# Substitution exercises on a minibinder for a DUF1349 protein

The target is a bacterial DUF1349 domain-containing protein.

Target sequence: MNRLLAVVLSAGVSAAVAGARGPIGIFTTQTNVGRATGAASYDPQQRTYVIAGSGQNMWDARDDFHFVWKRINGNFILSTHARFIGAGVEPHRKIGWTIRPSFAPGSAHVTAALHGNGLMSLQFRRQAGGITEEEKSADSLPDADAVIRLERRDGEYFLSVARVGDTLVTQRLTRVSLPDTVYVGLFVCSHNDTVTERAMFSHVRITKTQHD

Starting binder sequence: MKAKKYPVYKVDADDDEILGLATAYVDDDGKVHIDVPGHDNTILEPLPEAERVSVILDIDGDEYEVIISLKD

The two are predicted to dock like this:
């Protein structure tokens, strides 16, 4: 005569989720930029983010992506481990950090992007409505769990990358004029507006630093 | 082997609040020694070409970052 101890999961989850306006880990919330869809979750035990996003591209004068963000001013360091979940569809799907003064698809920005094909680059638009420029890493990180560090220091931006476990190498110094107050955060763009891609982010840190 | 002082930044804080100052120096073997009052010393070996070293410290469940300049 065996009795199973059954724990019935409550169905109250929908009410709490529907009414809640809370942070996603250290971030304030999430927003679709341009023509994109997405979702994000944070596991406080593992301190990991899973972010899903669509979007045709982040290039030329228009960006379409999913954005998990907070507002920040002054100098700062953004760092994360990042990897794609699954094989993906497009080689130019991209994930990483972006720094933007607005949510407009044509906003100025500085972005550290890991691409599905392993390309690491610093992408930027100098003025709202301008074109996108890119400074590529010499190294490729295909199928890697990457370390991505993007620093703003007194109007200069520094990208540092490596495979997890390898030594960071600072690749580019780009001077882009952005307002002191910006939105910073993690992003996913699938490079295909009919496809949703997923990425995992861990060891996510935002450190505000003083001016020199 | 000149020791210098560096801000100890709280990770994920809303401002540039610091815990205090770390003292750091480079020894004869090229290793970086970092002393934060009330915390165990940290010793690490930077790459030969590194200009800066970033160190994450866990103090009572909170993370802190110290950025040590290796160039004068």
């Amino acid at each position: 005569m065996n009795r199973l101890l059954a724990v019935v999961l409550s169905a109250g989850v929908s009410a709490a989720v529907a009414g809640a306006r809370g942070p996603i880990g250290i971030f304030t919330t999430q927003t679709n930029v341009g023509r994109a869809t997405g979702a994000a979750s944070y596991d406080p035990q593992q301190r990991t983010y899973v972010i899903a996003g669509s979007g045709q591209n982040m290039w030329d004068a228009r960006d379409d992506f999913h954005f998990v963000w907070k507002r920040i001013n002054g100098n700062f360091i953004l760092s994360t481990h990042a990897r794609f979940i699954g094989a993906g569809v497009e080689p130019h799907r991209k994930i990483g950090w972006t720094i933007r003064p607005s949510f407009a698809p044509g906003s100025a920005h500085v972005t550290a992007a890991l691409h599905g094909n392993g390309l690491m680059s610093l992408q930027f638009r100098r003025q709202a409505g301008g074109i996108t420029e890119e400074e590529k890493s010499a190294d490729s990180l295909p199928d890697a769990d990457a370390v991505i560090r993007l620093e703003r220091r007194d109007g200069e931006y520094f990208l540092s990358v490596a495979r997890v476990g390898d030594t960071l190498v600072t690749q580019r110094l780009t001077r882009v004029s952005l307002p002191d107050t910006v939105y910073v955060g993690l992003f996913v763009c699938s490079h295909n507006d009919t496809v949703t891609e997923r990425a995992m982010f861990s060891h996510v840190r935002i450190t505000k630093t003083q001016h020199d | 082997m000149k020791a210098k002082k560096y801000p100890v930044y709280k990770v994920d804080a809303d401002d540039d609040e610091i815990l205090g100052l770390a003292t750091a120096y480079v020894d004869d073997d090229g290793k970086v020694h970092i002393d934060v009052p009330g915390h165990d010393n940290t010793i690490l070996e930077p790459l030969p070409e590194a200009e800066r070293v970033s160190v994450i410290l866990d103090i009572d469940g909170d993370e802190y970052e110290v950025i040590i300049s290796l160039k004068d």

All structures and binding effects described here are computed predictions, and none has been measured.

## Round 1: D15Q and D16N

Problem: The starting binder is the first reference, the design a variant has to beat. What happens when D15Q and D16N turn two of its loop aspartates into neutral amides?

Solution: The modelled interface deteriorates sharply, and neither substitution is kept. In the reference, binder D15 only grazes target K208, while D16 rests against target K208, T209 and Q210. The variant has no reliable placement on the target. Losing negative charge near a lysine could contribute, but the two substitutions cannot be judged separately here.

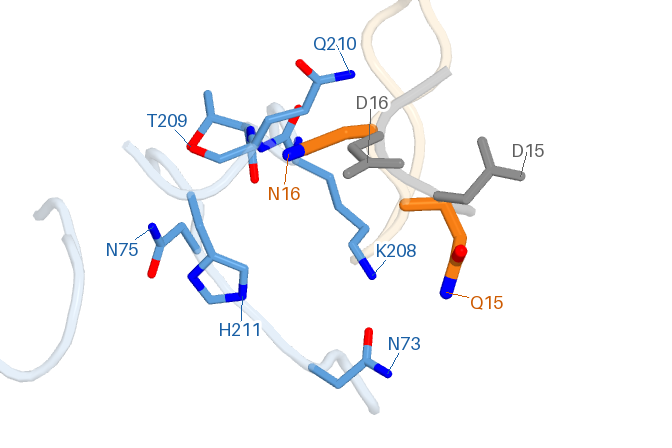
D15Q and D16N on the reference pose, with old side chains gray, new ones orange, and target N73, N75, K208, T209, Q210 and H211 blue. The close-ups each come from a single predicted structure, whose polar contacts are dashed; a bond that most other predictions lack is treated as absent in the text.

## Round 2: T23I

Problem: T23I replaces a hydroxyl with an ethyl group in the binder's second strand. How does the design respond?

Solution: The predicted effect is strongly negative, so T23 stays. This threonine has no lasting contact with the target, yet the isoleucine variant cannot be docked with confidence. Both residues are branched at the beta carbon and generally suit strands, and the contacts offer no explanation.

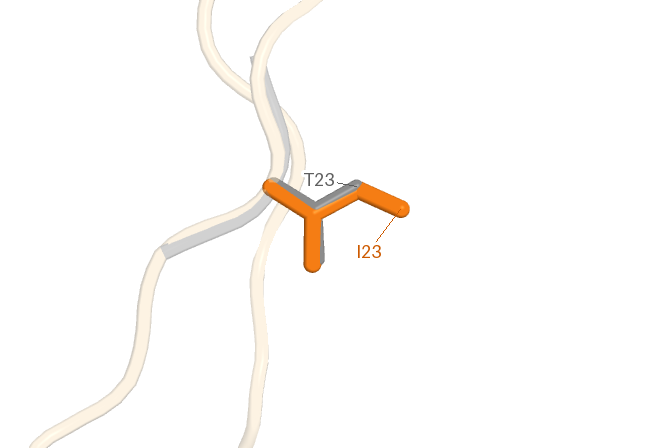
T23I overlaid on the reference pose, with no target residue near enough to draw.

## Round 3: P46I

Problem: Proline restricts the backbone and lacks an amide hydrogen. What follows when P46I puts isoleucine in its place in the binder's fourth strand?

Solution: The modelled interface deteriorates badly, and the reference stands. Binder P46 does not consistently touch the target, and with I46 the arrangement of the complex becomes uncertain. The proline may help set the shape of this strand, although that is only an inference.

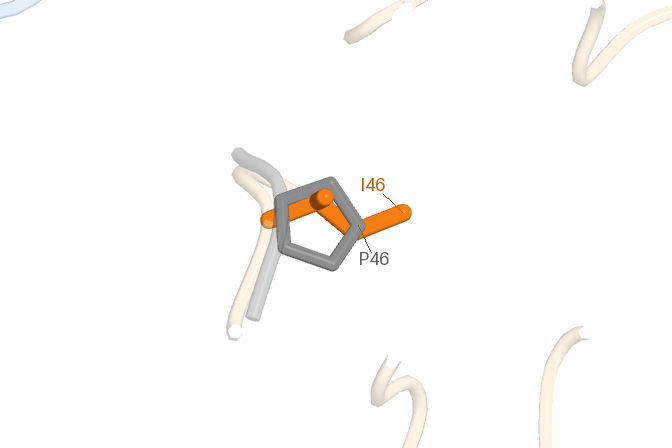
P46I placed on the reference pose, too far from the target for any of its residues to appear.

## Round 4: D40E

Problem: D40E keeps the charge of a binder loop residue and lengthens it by one methylene. Does that matter?

Solution: It has a large negative predicted effect and is discarded. Binder D40 makes no regular target contact, and the E40 variant yields no dependable binding mode. Nothing in the contacts accounts for so large a response to so small a chemical change.

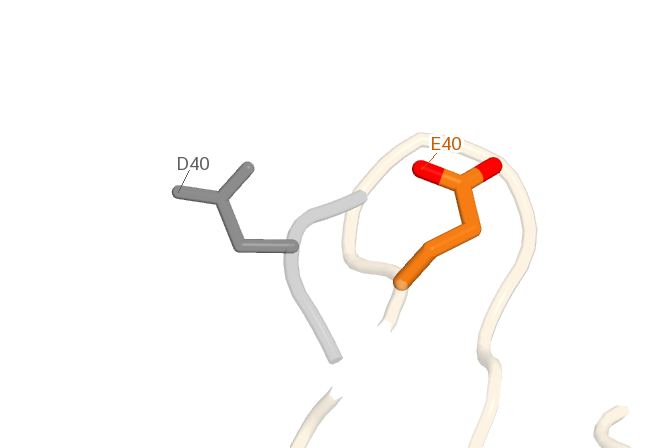
D40E on the reference pose, with no target residue within drawing range.

## Round 5: D58E

Problem: What does the same aspartate-to-glutamate exchange do in the binder's fifth strand, as D58E?

Solution: The modelled interface improves, and this variant becomes the reference. Neither D58 nor E58 holds a contact with the target, and elsewhere the salt bridge between binder D14 and target K70 disappears, so the contacts do not explain the gain. Glutamate is generally more comfortable in a strand than aspartate, which might help the binder hold its shape.

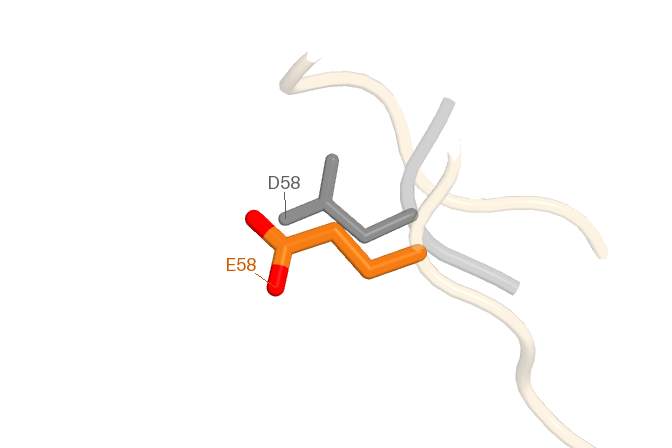
D58E in close-up, with no target residue close enough to show.

## Round 6: P48R

Problem: With E58 in place, P48R exchanges a rigid proline in the binder's fourth strand for a long, positive arginine. Which way does the prediction move?

Solution: The predicted effect is heavily negative, and the reference keeps P48. The proline has no persistent target partner. Because the variant cannot be positioned reliably, it is unclear whether the freer backbone or the added charge is responsible.

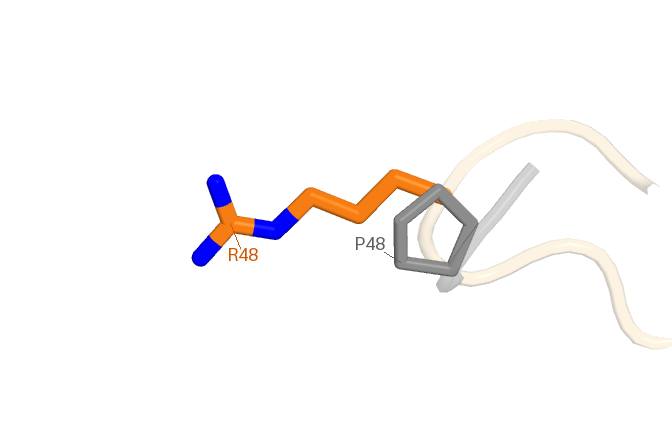
P48R superimposed on the reference pose, with no target residue nearby to draw.

## Round 7: Y9E and D16E

Problem: Y9E puts an acid in the binder's first strand, while D16E lengthens an acid in a loop. How does the pair fare?

Solution: The modelled interface deteriorates greatly, and both are dropped. Binder Y9 lies against target T207, T209 and Q210 and hydrogen-bonds to the Q210 backbone, while D16 meets the same stretch from K208 to Q210. The variant has no trustworthy pose. Glutamate lacks the broad face of an aromatic ring, a plausible cost, though this round cannot divide the blame.

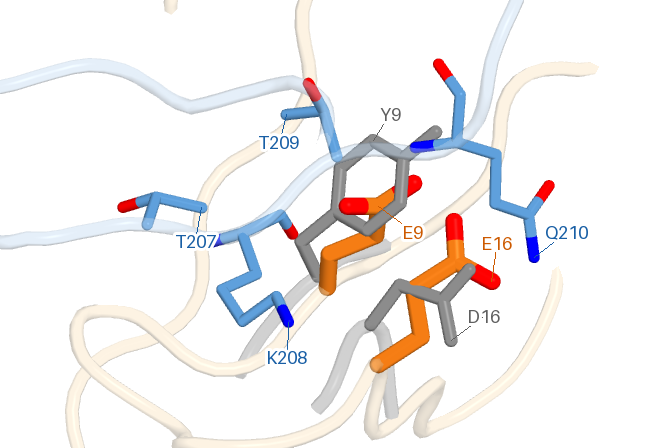
Y9E and D16E on the reference pose beside target T207, K208, T209 and Q210.

## Round 8: D12M and R52Y

Problem: What comes of replacing two charged binder residues with more hydrophobic ones, through D12M in a loop and R52Y in the fifth strand?

Solution: A strongly negative predicted effect rules out the pair. Binder D12 sits against target I26 and hydrogen-bonds to the I206 backbone through both its own backbone and its side chain. Binder R52 forms a salt bridge with target E151, despite the like charge of target R153 nearby. Methionine cannot reproduce the side-chain hydrogen bond, nor tyrosine the salt bridge, so either loss might explain why no convincing complex emerges.

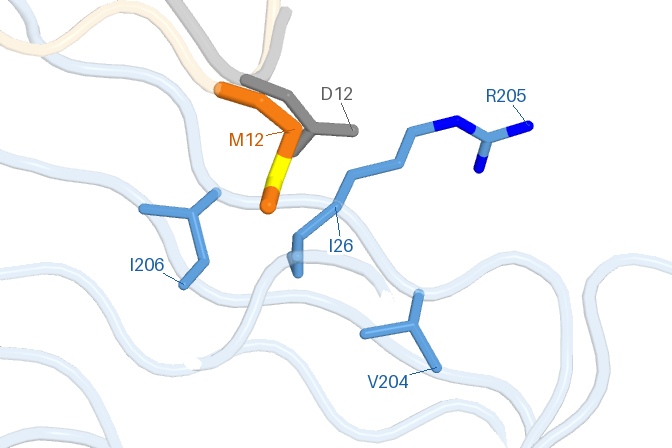
D12M on the reference pose, with target I26, V204, R205 and I206.

## Round 9: D15E

Problem: D15E extends the reach of an acidic side chain in a binder loop. What is the result?

Solution: The modelled interface deteriorates, so D15 remains. The aspartate only brushes target K208, whereas glutamate forms a salt bridge with it, and the contacts alone would suggest a gain. One possibility is that the ion pair does not repay the cost of shedding water and ordering two flexible side chains.

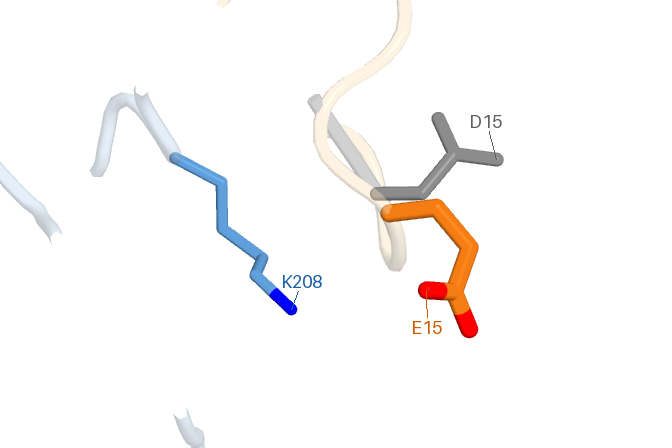
D15E next to target K208.

## Round 10: V11I

Problem: V11I adds a single carbon to a branched, nonpolar residue in a binder loop. How much changes?

Solution: The predicted effect is large and negative, and V11 is retained. The valine nestles against target R205, whose side chain offers a hydrocarbon stem as well as a charge. With isoleucine, the binder's position is no longer well defined. Space may be tight here, so that extra bulk disturbs neighbouring binder D12.

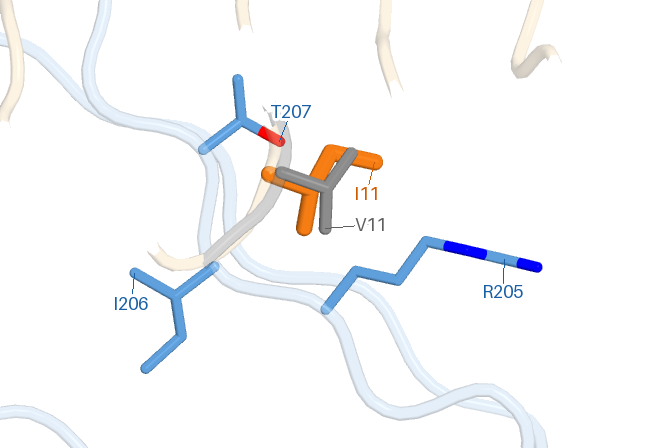
V11I overlaid on the reference pose near target R205, I206 and T207.

## Round 11: N41F

Problem: How does the design take N41F, which trades a small polar amide for an aromatic ring in a binder loop?

Solution: Its modelled interface deteriorates severely, leaving the reference unchanged. Binder N41 has no sustained contact with the target, and the phenylalanine variant finds no clear docking position. The cause is not visible in the contacts, though asparagine can adopt loop conformations that phenylalanine tolerates poorly.

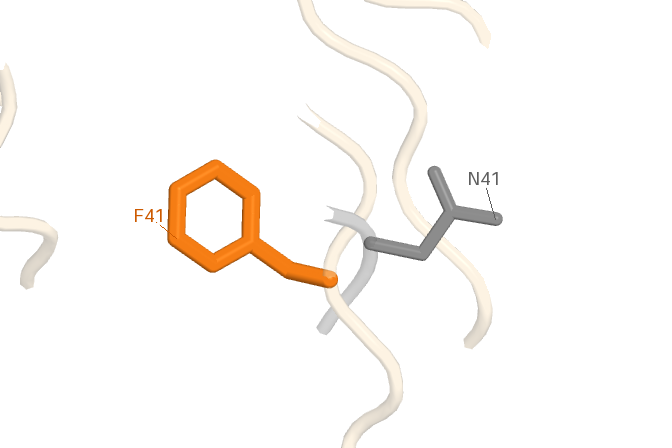
N41F on the reference pose, with no target residue close enough to include.

## Round 12: Y9Q

Problem: Y9Q gives the binder's first strand a neutral side chain that can still form hydrogen bonds. What does this substitution do?

Solution: The predicted effect is sharply negative, and tyrosine stays. Binder Y9 covers target T207, T209 and Q210 and bonds to the Q210 backbone, whereas the Q9 variant cannot be placed with any certainty. Hydrogen-bonding ability alone appears insufficient, which points to the ring's surface, rigidity or reach.

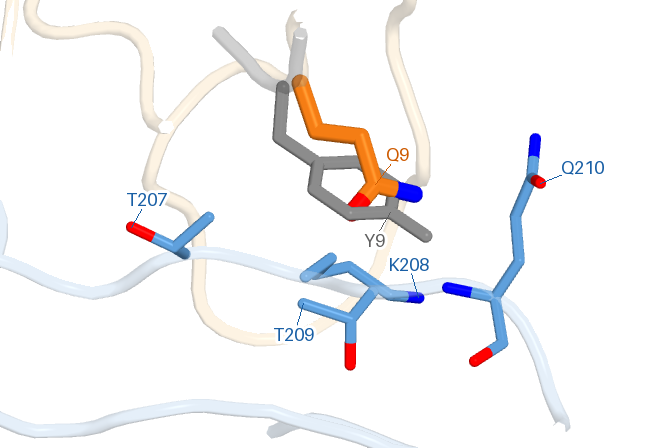
Y9Q on the reference pose, facing target T207, K208, T209 and Q210.

## Round 13: S54Y

Problem: S54Y keeps a hydroxyl in the binder's fifth strand but mounts it on a large ring. What happens to the design?

Solution: The modelled interface deteriorates by a wide margin, and S54 is kept. The serine makes only glancing contact with target R149. Tyrosine can stack on arginine in principle, but this variant gives no credible pose, perhaps because the ring needs more room than the site allows.

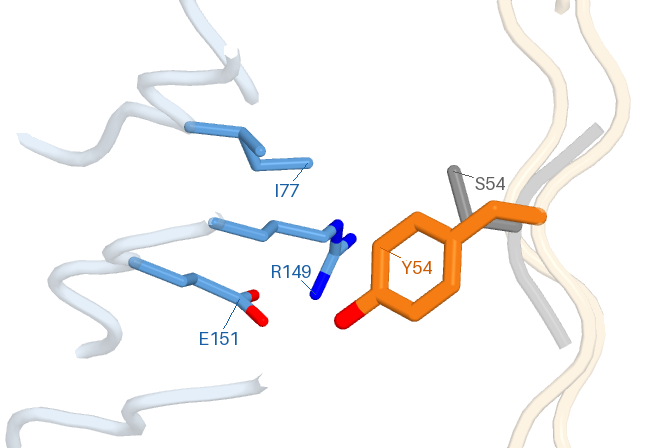
S54Y superimposed on the reference pose among target I77, R149 and E151.

## Round 14: Y9E

Problem: What does Y9E do in the binder's first strand without D16E, its companion in round 7?

Solution: Alone, it also has a strongly negative predicted effect and is rejected. The tyrosine's contacts with target T207, T209 and Q210 again give way to an unresolved complex. Y9E is therefore enough to produce a setback like that of round 7. Since neutral glutamine also fares badly, losing tyrosine is a likelier cause than gaining charge.

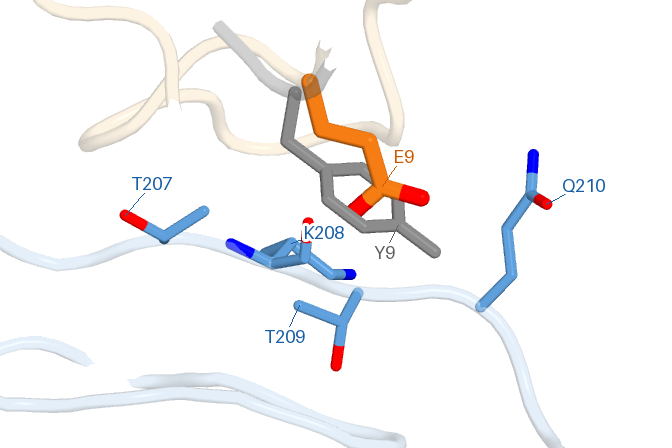
Y9E on the reference pose alongside target T207, K208, T209 and Q210.

## Round 15: D16L

Problem: D16L replaces a binder loop aspartate with a nonpolar residue of similar branching. Where does that leave the design?

Solution: The predicted effect is positive, and L16 joins E58 in the reference. Leucine lies against target K208, T209 and Q210 just as aspartate does, and elsewhere binder S54 gains a hydrogen bond to target R149. Position 16 evidently needs no negative charge. Leucine may be a better match for the carbon-rich parts of those polar target residues.

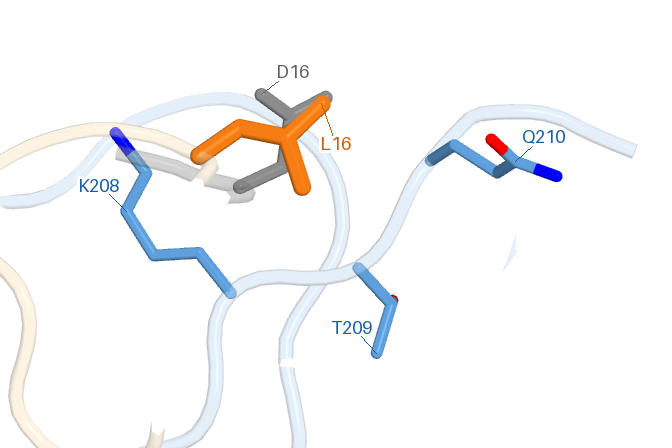
D16L against target K208, T209 and Q210.

## Round 16: T42E and P48R

Problem: T42E adds an acid to the binder's fourth strand, and P48R adds a base to the same strand. What do they do together?

Solution: The modelled interface improves greatly, and both enter the reference. Position 42 has no stable target contact before or after. Binder R48, unlike P48, makes a backbone-to-backbone hydrogen bond with target L168. Binder E45 gains a hydrogen bond to target H81 and a salt bridge with target R205, while binder L47 shifts from target T167 to R149.

The strand seems to settle differently against the target, possibly helped by the backbone amide hydrogen that proline lacks. Yet P48R alone is strongly unfavorable in round 6, so any benefit from it appears to depend on E42, L16 or both. Neither substitution can take the credit alone.

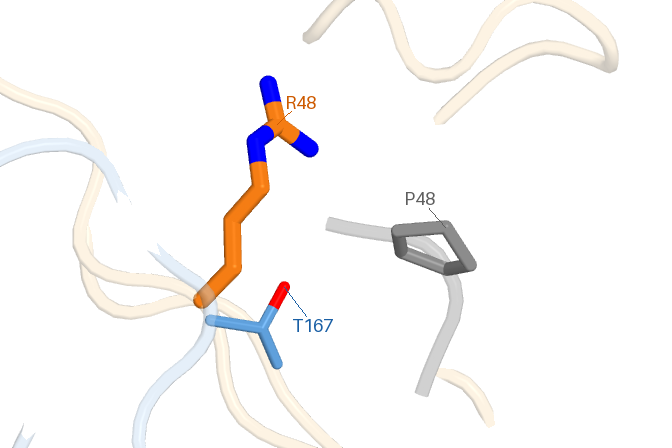
P48R near target T167, with the previous binder laid onto the new pose.

## Round 17: E49D and E65Q

Problem: E49D shortens an acid in a binder loop, and E65Q neutralizes one in the sixth strand. How does this combination compare with the reference?

Solution: The modelled interface deteriorates steeply, and the pair is set aside. In the reference, binder E49 leans on target L168 and hydrogen-bonds to T170. Binder E65 forms a salt bridge with target R149 and both touches and hydrogen-bonds to T207. The variant lacks a reliable pose. Glutamine cannot keep the salt bridge and aspartate has less reach, so this round alone leaves both under suspicion.

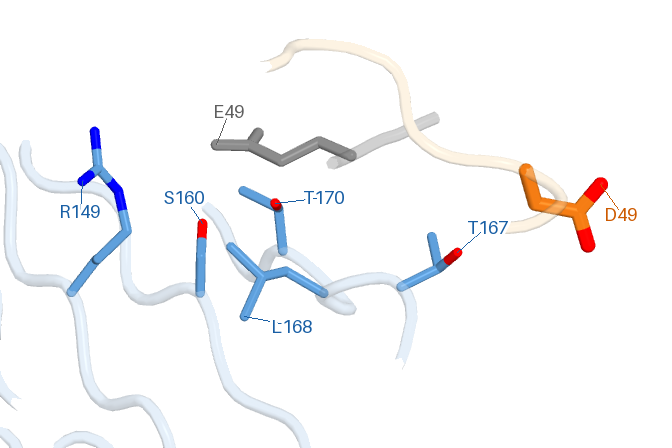
E49D on the reference pose, with target R149, S160, T167, L168 and T170.

## Round 18: E49D

Problem: What happens when the binder's loop receives E49D and E65 is left intact?

Solution: The predicted effect is roughly neutral, and the reference keeps E49. Aspartate preserves both the contact with target L168 and the hydrogen bond to T170. This implicates E65Q in round 17, alone or in combination, probably through loss of the charge pairing with target R149.

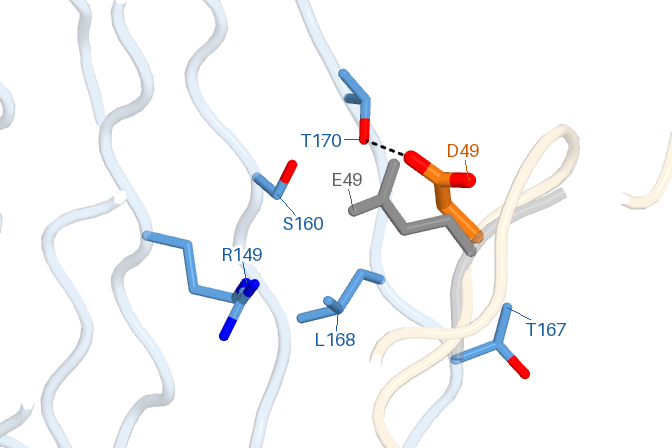
E49D beside target R149, S160, T167, L168 and T170.

## The final design

The best design is the one from round 16, carrying D16L, T42E, P48R and D58E. Its modelled interface improves greatly on the starting one and is predicted with confidence.

Final binder sequence: MKAKKYPVYKVDADDLEILGLATAYVDDDGKVHIDVPGHDNEILEPLREAERVSVILEIDGDEYEVIISLKD

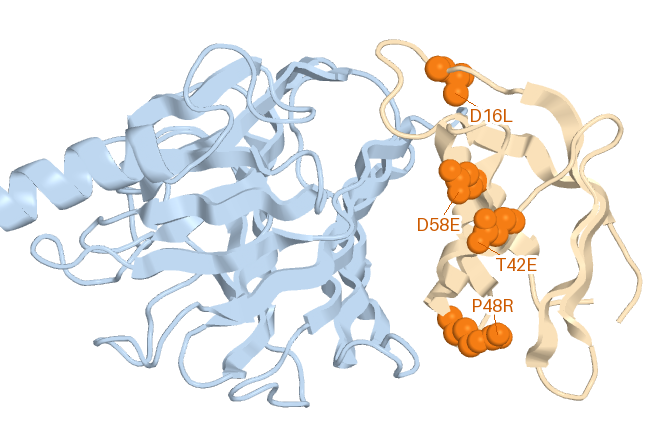
The whole final complex, with the target pale blue, the binder pale orange, and side chains that differ from the start as orange spheres.

## What this target wants from a binder

The predictions favor close packing along target R205 to Q210. Binder position 9 does best with tyrosine, 11 with valine rather than isoleucine, and 16 with leucine rather than aspartate. Binder D12 supplies hydrogen bonds to the target I206 backbone, and nonpolar I56 and I67 rest on target R205 and I77, respectively.

The favored model also sets acids opposite the target's arginines: binder E45 pairs with R205, E63 with R47 and R205, and E65 with R149. Binder R52 answers target E151, and the small hydroxyl side chain of binder S54 reaches R149, against which binder L47 also lies. Most of these roles are read from the structure and are not tested singly. Near target L168 and T170, either acid serves at binder position 49, and R48 adds a backbone hydrogen bond, though it is favored only in the design that also has E42 and L16. Glutamate is preferred at binder position 58 despite having no consistent target contact.

The predictions argue against replacing binder Y9 with glutamine or glutamate, putting a bulky ring at 54, or lengthening D15 to gain a salt bridge. They also discourage treating binder T23, D40, N41 and P46 as free to change: none has a steady partner on the target, yet the substitution tried at each has a strongly negative predicted effect.